# Side-chain substitutions in a nanobody against a MoaD/ThiS family protein

The target was a MoaD/ThiS family protein: MIRVALPAHLRTLARVGAEVQLEIEGRVTQRTLLDALEARHPVLRGTIRDHVTKQRRAFVRFFACGEDLSHELPDAPLPDAVRSGAEPYVVLGAMAGG

The starting nanobody, numbered sequentially along its chain, was: QVQLVETGGGLVQPGGSLRLSCTASGFDLFDYQVNWVRQAPGKGLEWLSSIVIRYGITLYADSVKGRFTISRDNAKNTLYLQMNSLQPDDTAVYFCAKEDDSPDGGPSFYWGQGTQVTVSS

The predicted pose of the binder on its target:
Amino acid sequence: MIRVALPAHLRTLARVGAEVQLEIEGRVTQRTLLDALEARHPVLRGTIRDHVTKQRRAFVRFFACGEDLSHELPDAPLPDAVRSGAEPYVVLGAMAGG
Amino acid sequence: QVQLVETGGGLVQPGGSLRLSCTASGFDLFDYQVNWVRQAPGKGLEWLSSIVIRYGITLYADSVKGRFTISRDNAKNTLYLQMNSLQPDDTAVYFCAKEDDSPDGGPSFYWGQGTQVTVSS
């Protein structure tokens, strides 16, 4: 089970706790993870990625395994630790700069 | 009730150091993203640093990386911002801000009143 951590306002919006657990068939990438998250919680569509272009929204960042993944290609494989559930994929919101 | 109180500001000479404190009440710092931001006279808000204690994440803006360090004292529910090598351009009101958990997604942060930092000869 893949672990996804959401910022507080999205946890409230989706009525979830600190982490959401997902099952993903096939390749595990940022794209497939976010697709699965939005499929499980449709209210999140448009909050993390633009609902049309699927580009990451301004001031949203993605983190896993101590690395900022926000500028990685969406279809690159996620680290094994994320795929196994040993480490969470973390969505951070409302940051400026960088 | 969510409250953030910044302290530790003051007047310092160029090249000097200050440590700011942000004491939180009404929520546990462990559970939320908290940021340091500043506003210089006549300018907009500038993000400086973020911490997410639960996941061990700290982030810094390029403008302060290497000079500013965020840290915490969990027993006091308090964050610190150690600011070294201060320059006149660092003159601003400094705020700590807690991410908002409201689903409306408006201003995403609760703010303290701020603490003034002035870097001048």

All structures and outcomes were computational predictions, and none was confirmed by experiment.

1. The first variant was I57M+D101A. Ile57 in CDR2 lay against target Phe63 and Val90, while Asp101 in CDR3 touched target Ala8 and made a backbone hydrogen bond to target Thr12. The change decreased predicted affinity, and the starting design remained the parent sequence. Both new residues kept these contacts, leaving the loss unexplained.

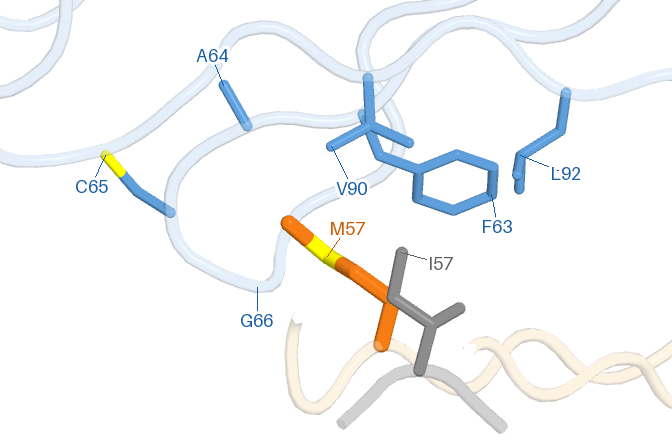
I57M is shown near target Phe63, Val90 and Leu92, with the old side chain gray, the new one orange and target residues blue. Here and below, any dashes link polar atoms that lie close in one sampled model; some don't hold up in repeat predictions, and the text doesn't count them.

2. S50N+V52E altered CDR2, where Ser50 had no stable target contact and Val52 grazed target Leu92. The variant was predicted to bind far less strongly. Both new residues met target Leu92, and contacts shifted elsewhere: binder Gln33 engaged target Pro7 and Val91, while binder Pro103 left target Thr12 and Leu13. Placing a carboxylate and an amide beside leucine may have cost them favorable interactions with water.

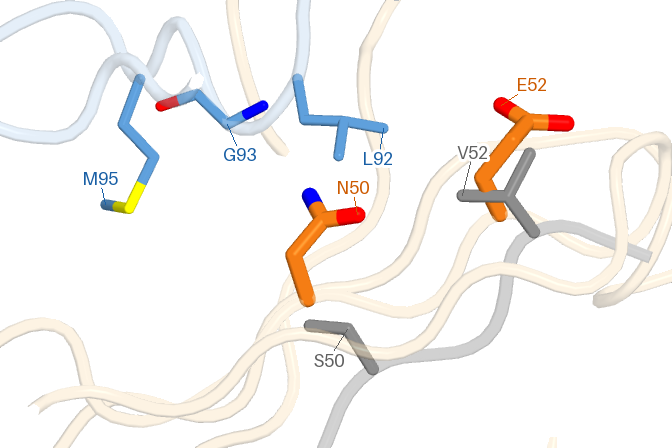
S50N+V52E is shown with target Leu92, Gly93 and Met95.

3. Q33W+S102A replaced Gln33 in CDR1, which brushed target Leu92 and Gly93, and Ser102 in CDR3, which brushed target His9. The pair was modelled as highly detrimental to binding. No reliable complex emerged. Tryptophan may have been too bulky, although its effect was not isolated.

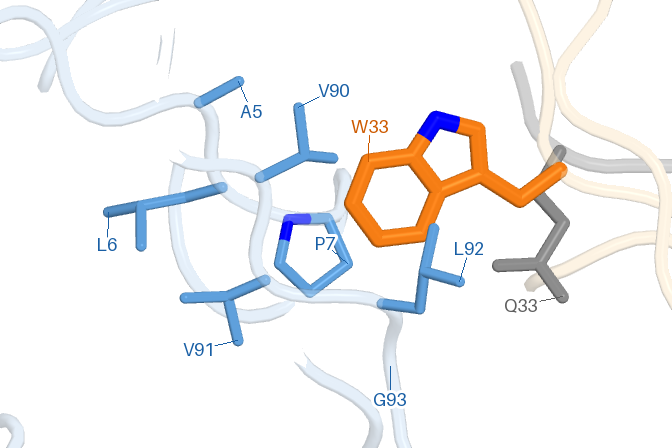
Q33W is shown with target Pro7, Leu92 and Gly93.

4. E99R+F109H changed CDR3, where Glu99 touched target Ala8 and hydrogen-bonded to its backbone, and Phe109 rested on target Ala94. Against the parent sequence, the variant lost heavily on predicted binding. It could not be placed on the target with confidence. Arginine cannot replace a carboxylate as a hydrogen-bond acceptor, and histidine is more polar than phenylalanine, so either mutation could have contributed.

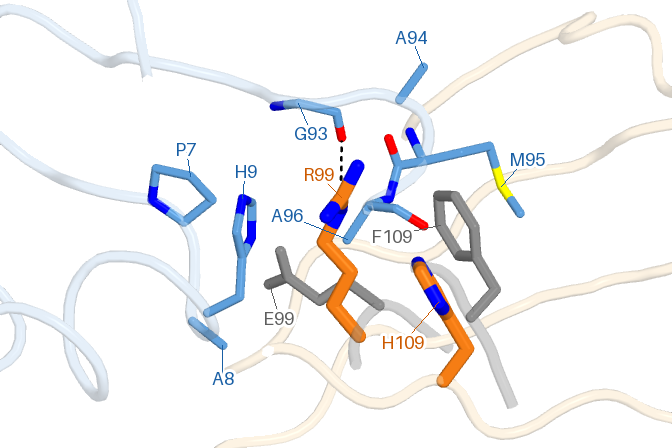
E99R+F109H is shown with target Ala8, His9, Ala94 and Met95.

5. S102G+F109Y replaced binder Ser102, which grazed target His9, and binder Phe109, which contacted target Ala94. Predicted affinity was essentially unaltered, and neither mutation was kept. Gly102 had no stable contact, Tyr109 met target Met95, and binder Tyr32 and Pro103 lost their packing on the target helix. The new aromatic contact may have offset those losses.

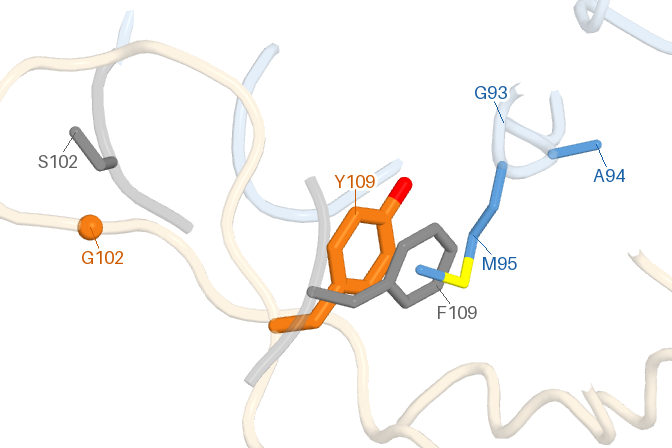
S102G+F109Y is shown with target Gly93, Ala94 and Met95.

6. D31S+S108G changed Asp31 in CDR1, which made a backbone hydrogen bond to target Arg11, and Ser108 in CDR3, which had no lasting target contact. The variant was expected to bind about as strongly and was not carried forward. Ser31 only brushed target Arg11, and Gly108 remained uninvolved, suggesting that neither original side chain was essential.

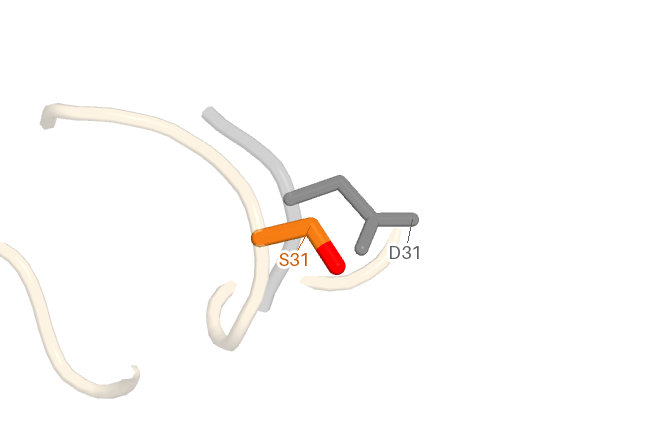
D31S is shown with no target residue close enough to draw.

7. D104S replaced a CDR3 aspartate that had no stable target contact. The mutation was predicted to benefit binding and entered the parent sequence. Ser104 lightly touched target His9, Leu10 and Leu13, and binder Pro107 gained packing against target Gly93. Removing a charge near these leucines plausibly let the loop settle closer.

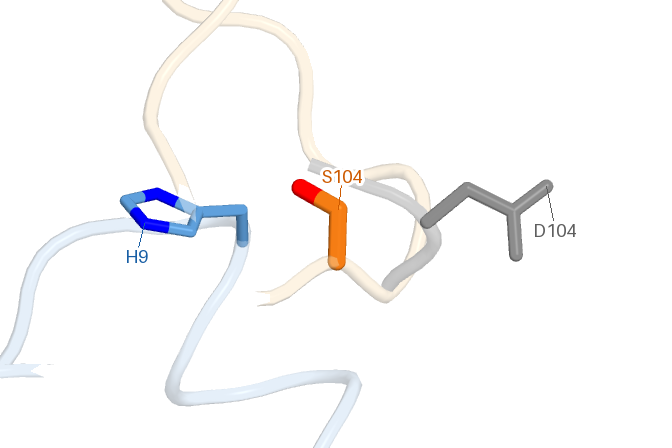
D104S is shown with target His9.

8. N35P+D101A changed Asn35 in CDR1, which now contacted target Met95, and binder Asp101, which touched target Ala8 and bonded through its backbone to target Thr12. The variant lost to the parent sequence on computed binding. Pro35 scarcely reached target Met95, while Ala101 lay against target His9 and Thr12 without the hydrogen bond. Binder Glu99 and Pro103 also lost their helix packing. Proline may have distorted the backbone, but D101A, shared with variant 1, could also have been responsible.

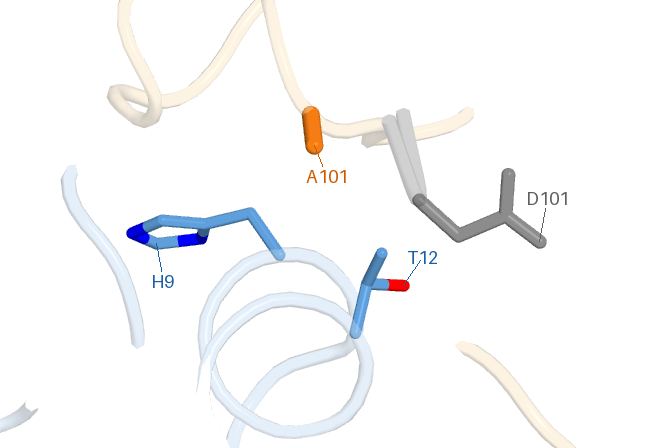
D101A is shown near target His9 and Thr12, with the old binder laid onto the new pose.

9. R54E+I57M altered CDR2, where Arg54 grazed target Ala18 and Ile57 contacted target Phe63 and Val90. The change greatly decreased predicted affinity. No dependable binding orientation was found. Since I57M had accompanied a smaller loss in variant 1, the charge reversal may have added to the damage, perhaps by repelling target Glu19.

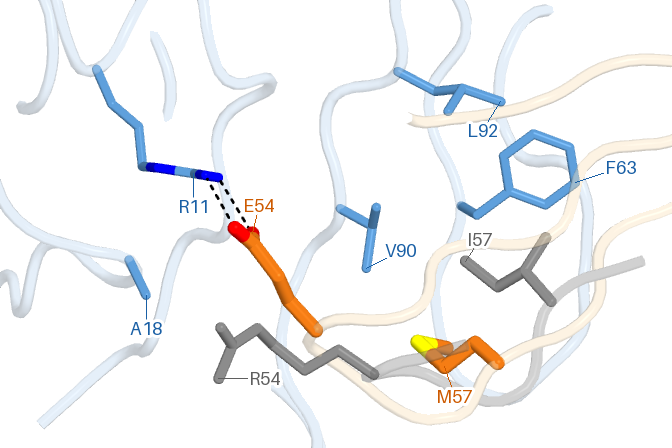
R54E+I57M is shown with target Arg11, Ala18, Phe63 and Val90.

10. D100S+G106I replaced two CDR3 residues: Asp100, by now only loosely touching target Ala8 and His9, and Gly106, which brushed the same histidine. The variant was predicted to bind more strongly and became the parent sequence. Ser100 restored the starting design's backbone-to-backbone hydrogen bond with target His9, and Ile106 reached target Phe59. Either the backbone pairing or the added hydrophobic contact could explain the gain.

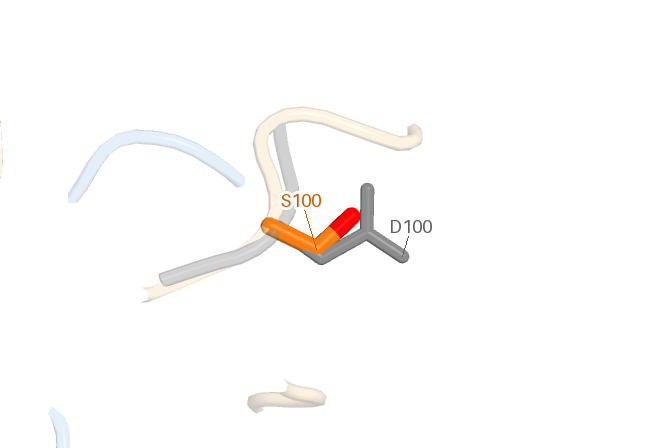
D100S is shown with no target residue within drawing range.

11. Q33E+S102G changed binder Gln33, then hydrogen-bonded to the backbone of target Gly93, and binder Ser102, which skimmed target His9 and Thr12. The pair was modelled as detrimental to binding. Glu33 bonded to the backbone of target Gly93 and Ala94, but binder Ile106 and Pro107 lost their packing on target Phe59 and Gly93, respectively. That loss, or the cost of burying a charge, may have outweighed the added bonding.

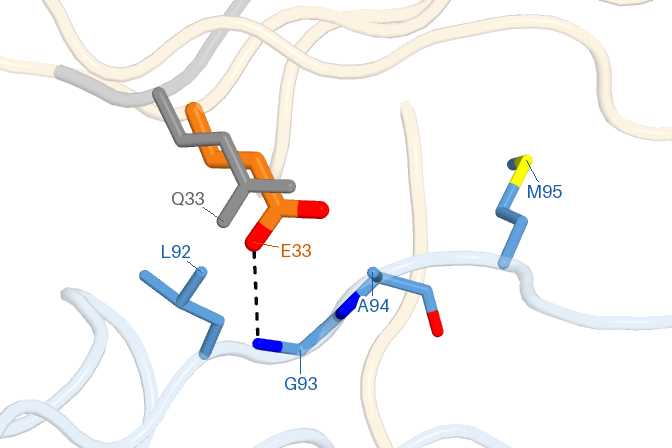
Q33E is shown with target Leu92, Gly93, Ala94 and Met95.

12. S100T+S104R replaced binder Ser100, paired with the backbone of target His9, and binder Ser104, lightly touching target His9, Leu10 and Leu13. The variant fell behind the parent sequence in predicted binding. Thr100 lost the pairing and Arg104 found no stable partner. Although binder Glu99 gained a salt bridge to target Arg11, binder Asp101 and Pro103 lost helix contacts. The larger side chains probably fitted this loop less well.

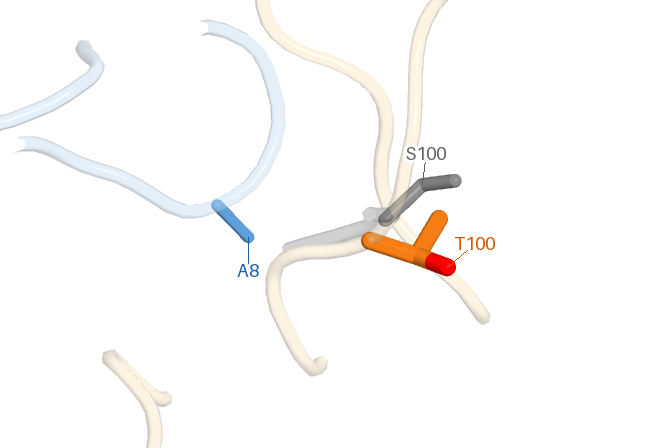
S100T is shown with target Ala8.

13. E99S+D101S removed two CDR3 carboxylates. Both residues touched target Ala8, with Glu99 bonding to its backbone and Asp101 making a backbone bond to target Thr12. The change sharply decreased computed affinity. Ser101 kept its backbone bond, but the packing and hydrogen bond at target Ala8 disappeared. Serine was apparently too short to preserve them.

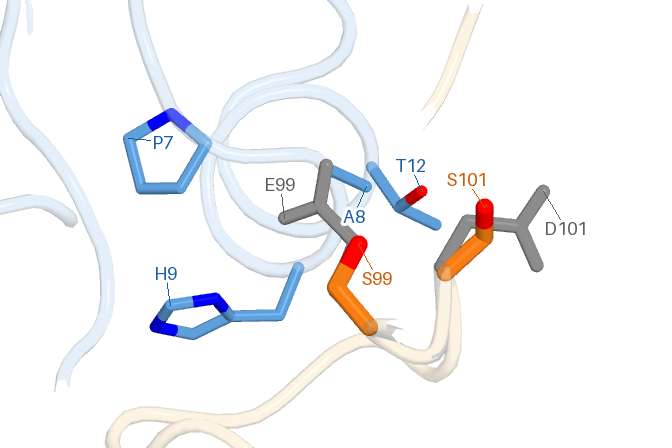
E99S+D101S is shown with target Pro7, Ala8, His9 and Thr12.

14. Q33L+G105S replaced binder Gln33, bonded to the backbone of target Gly93, and Gly105 in CDR3, which skimmed target His9, Leu10, Leu13, Thr47 and Phe59. The variant was expected to bind more strongly and became the parent sequence. Leu33 nestled against target Leu92, and Ser105 made a backbone hydrogen bond to target Arg57. A medium-sized nonpolar residue may suit position 33 better than tryptophan or glutamate, although the two contributions were not separated.

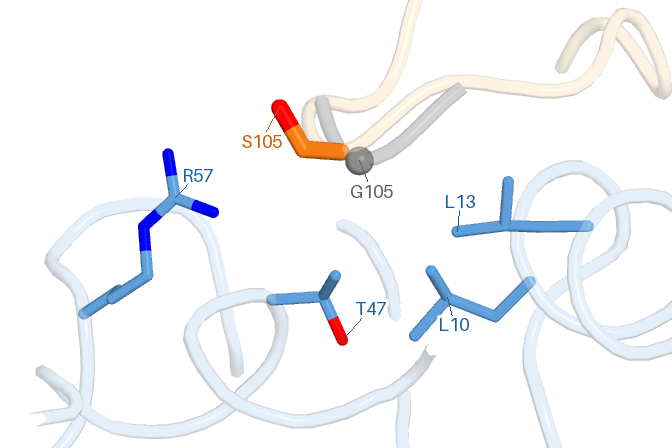
G105S is shown with target Leu10, Leu13, Thr47 and Arg57.

15. S105W+P107Q changed CDR3, where Ser105 bonded to target Arg57 and Pro107 lay against target His9, Phe59 and Gly93. The pair was predicted to impair binding. Trp105 traded the hydrogen bond for contact with target Gly46 and Thr47, while Gln107 bonded to the backbone of target Gly93 but lost target Phe59. The new interactions seemingly did not repay those surrendered.

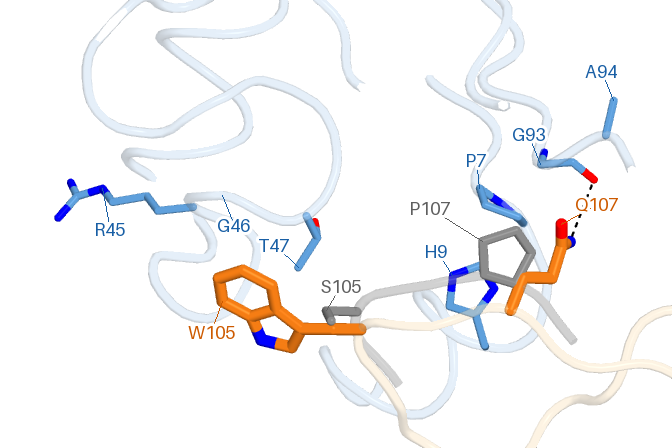
S105W+P107Q is shown with target His9, Gly46, Thr47 and Gly93.

16. Y55K+S100K introduced two lysines. Tyr55 in CDR2 had covered target Ala5, Glu19, Pro88 and Val90 and hydrogen-bonded to the glutamate, while binder Ser100 had paired with the backbone of target His9. The variant lost by a wide margin on modelled binding. Both lysines made only glancing contacts, the nanobody shifted, and Asp31, Tyr32 and Asn35 in CDR1 lost interactions. Lysine probably replaced the broad aromatic ring poorly, though the lost backbone pairing may also have mattered.

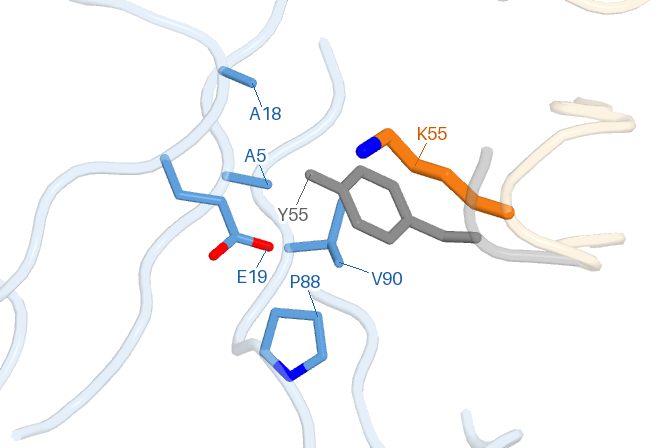
Y55K is shown with target Ala5, Glu19, Pro88 and Val90.

17. P107S removed the CDR3 proline that rested on target His9, Phe59 and Gly93. The mutation decreased predicted affinity. Ser107 made no stable contact, binder Ser105 lost its bond to target Arg57, and binder Tyr55 lost packing on target Glu19. Proline likely both supplied a nonpolar surface and held the loop in shape, consistent with variant 15.

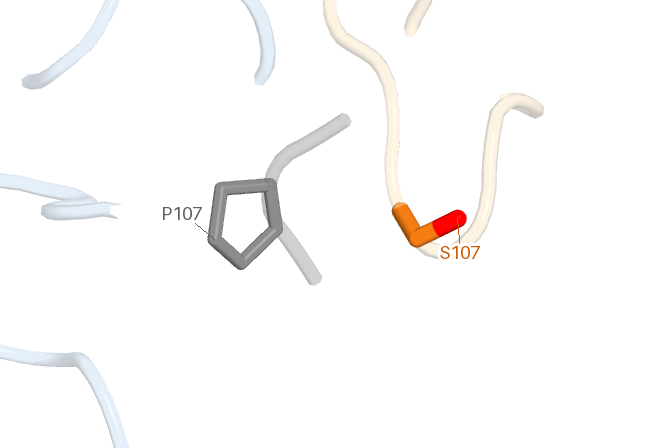
P107S is shown with the old binder laid onto the new pose and no target residue close enough to draw.

The best design was variant 14, which carried Q33L+D100S+D104S+G105S+G106I and was predicted, with a confidently modelled interface, to bind far better than the starting nanobody: QVQLVETGGGLVQPGGSLRLSCTASGFDLFDYLVNWVRQAPGKGLEWLSSIVIRYGITLYADSVKGRFTISRDNAKNTLYLQMNSLQPDDTAVYFCAKESDSPSSIPSFYWGQGTQVTVSS

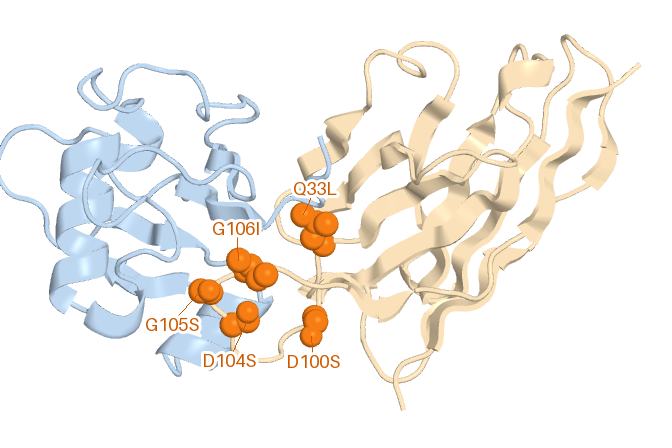
The final complex is shown with the target pale blue, the binder pale orange and side chains that differ from the start as orange spheres.

The predictions favored nonpolar side chains against the target's strands: binder Leu33, Ile57 and Leu59 together covered target Phe63, Val90 and Leu92, while binder Tyr55 added an aromatic ring and a hydrogen bond to target Glu19. Binder Asn35, Val37, Phe109 and Trp111 surrounded target Met95, and tyrosine appeared tolerable at position 109.

Along the target helix, they favored a CDR3 with Glu99 and Asp101 against target Ala8 and small, uncharged serines at positions 100, 104 and 105, with backbone hydrogen bonds to target His9, Thr12 and Arg57. Proline was preferred at position 107. Binder Ile106 accompanied a gain, although its packing did not persist in the final model.

The changes to avoid, mostly inferred from paired mutations, were new charges at binder positions 33, 52, 54 and 55, very bulky residues at 33 and 105, larger residues at 100 and 104, methionine at 57, and the loss of Glu99, Asp101 or Pro107.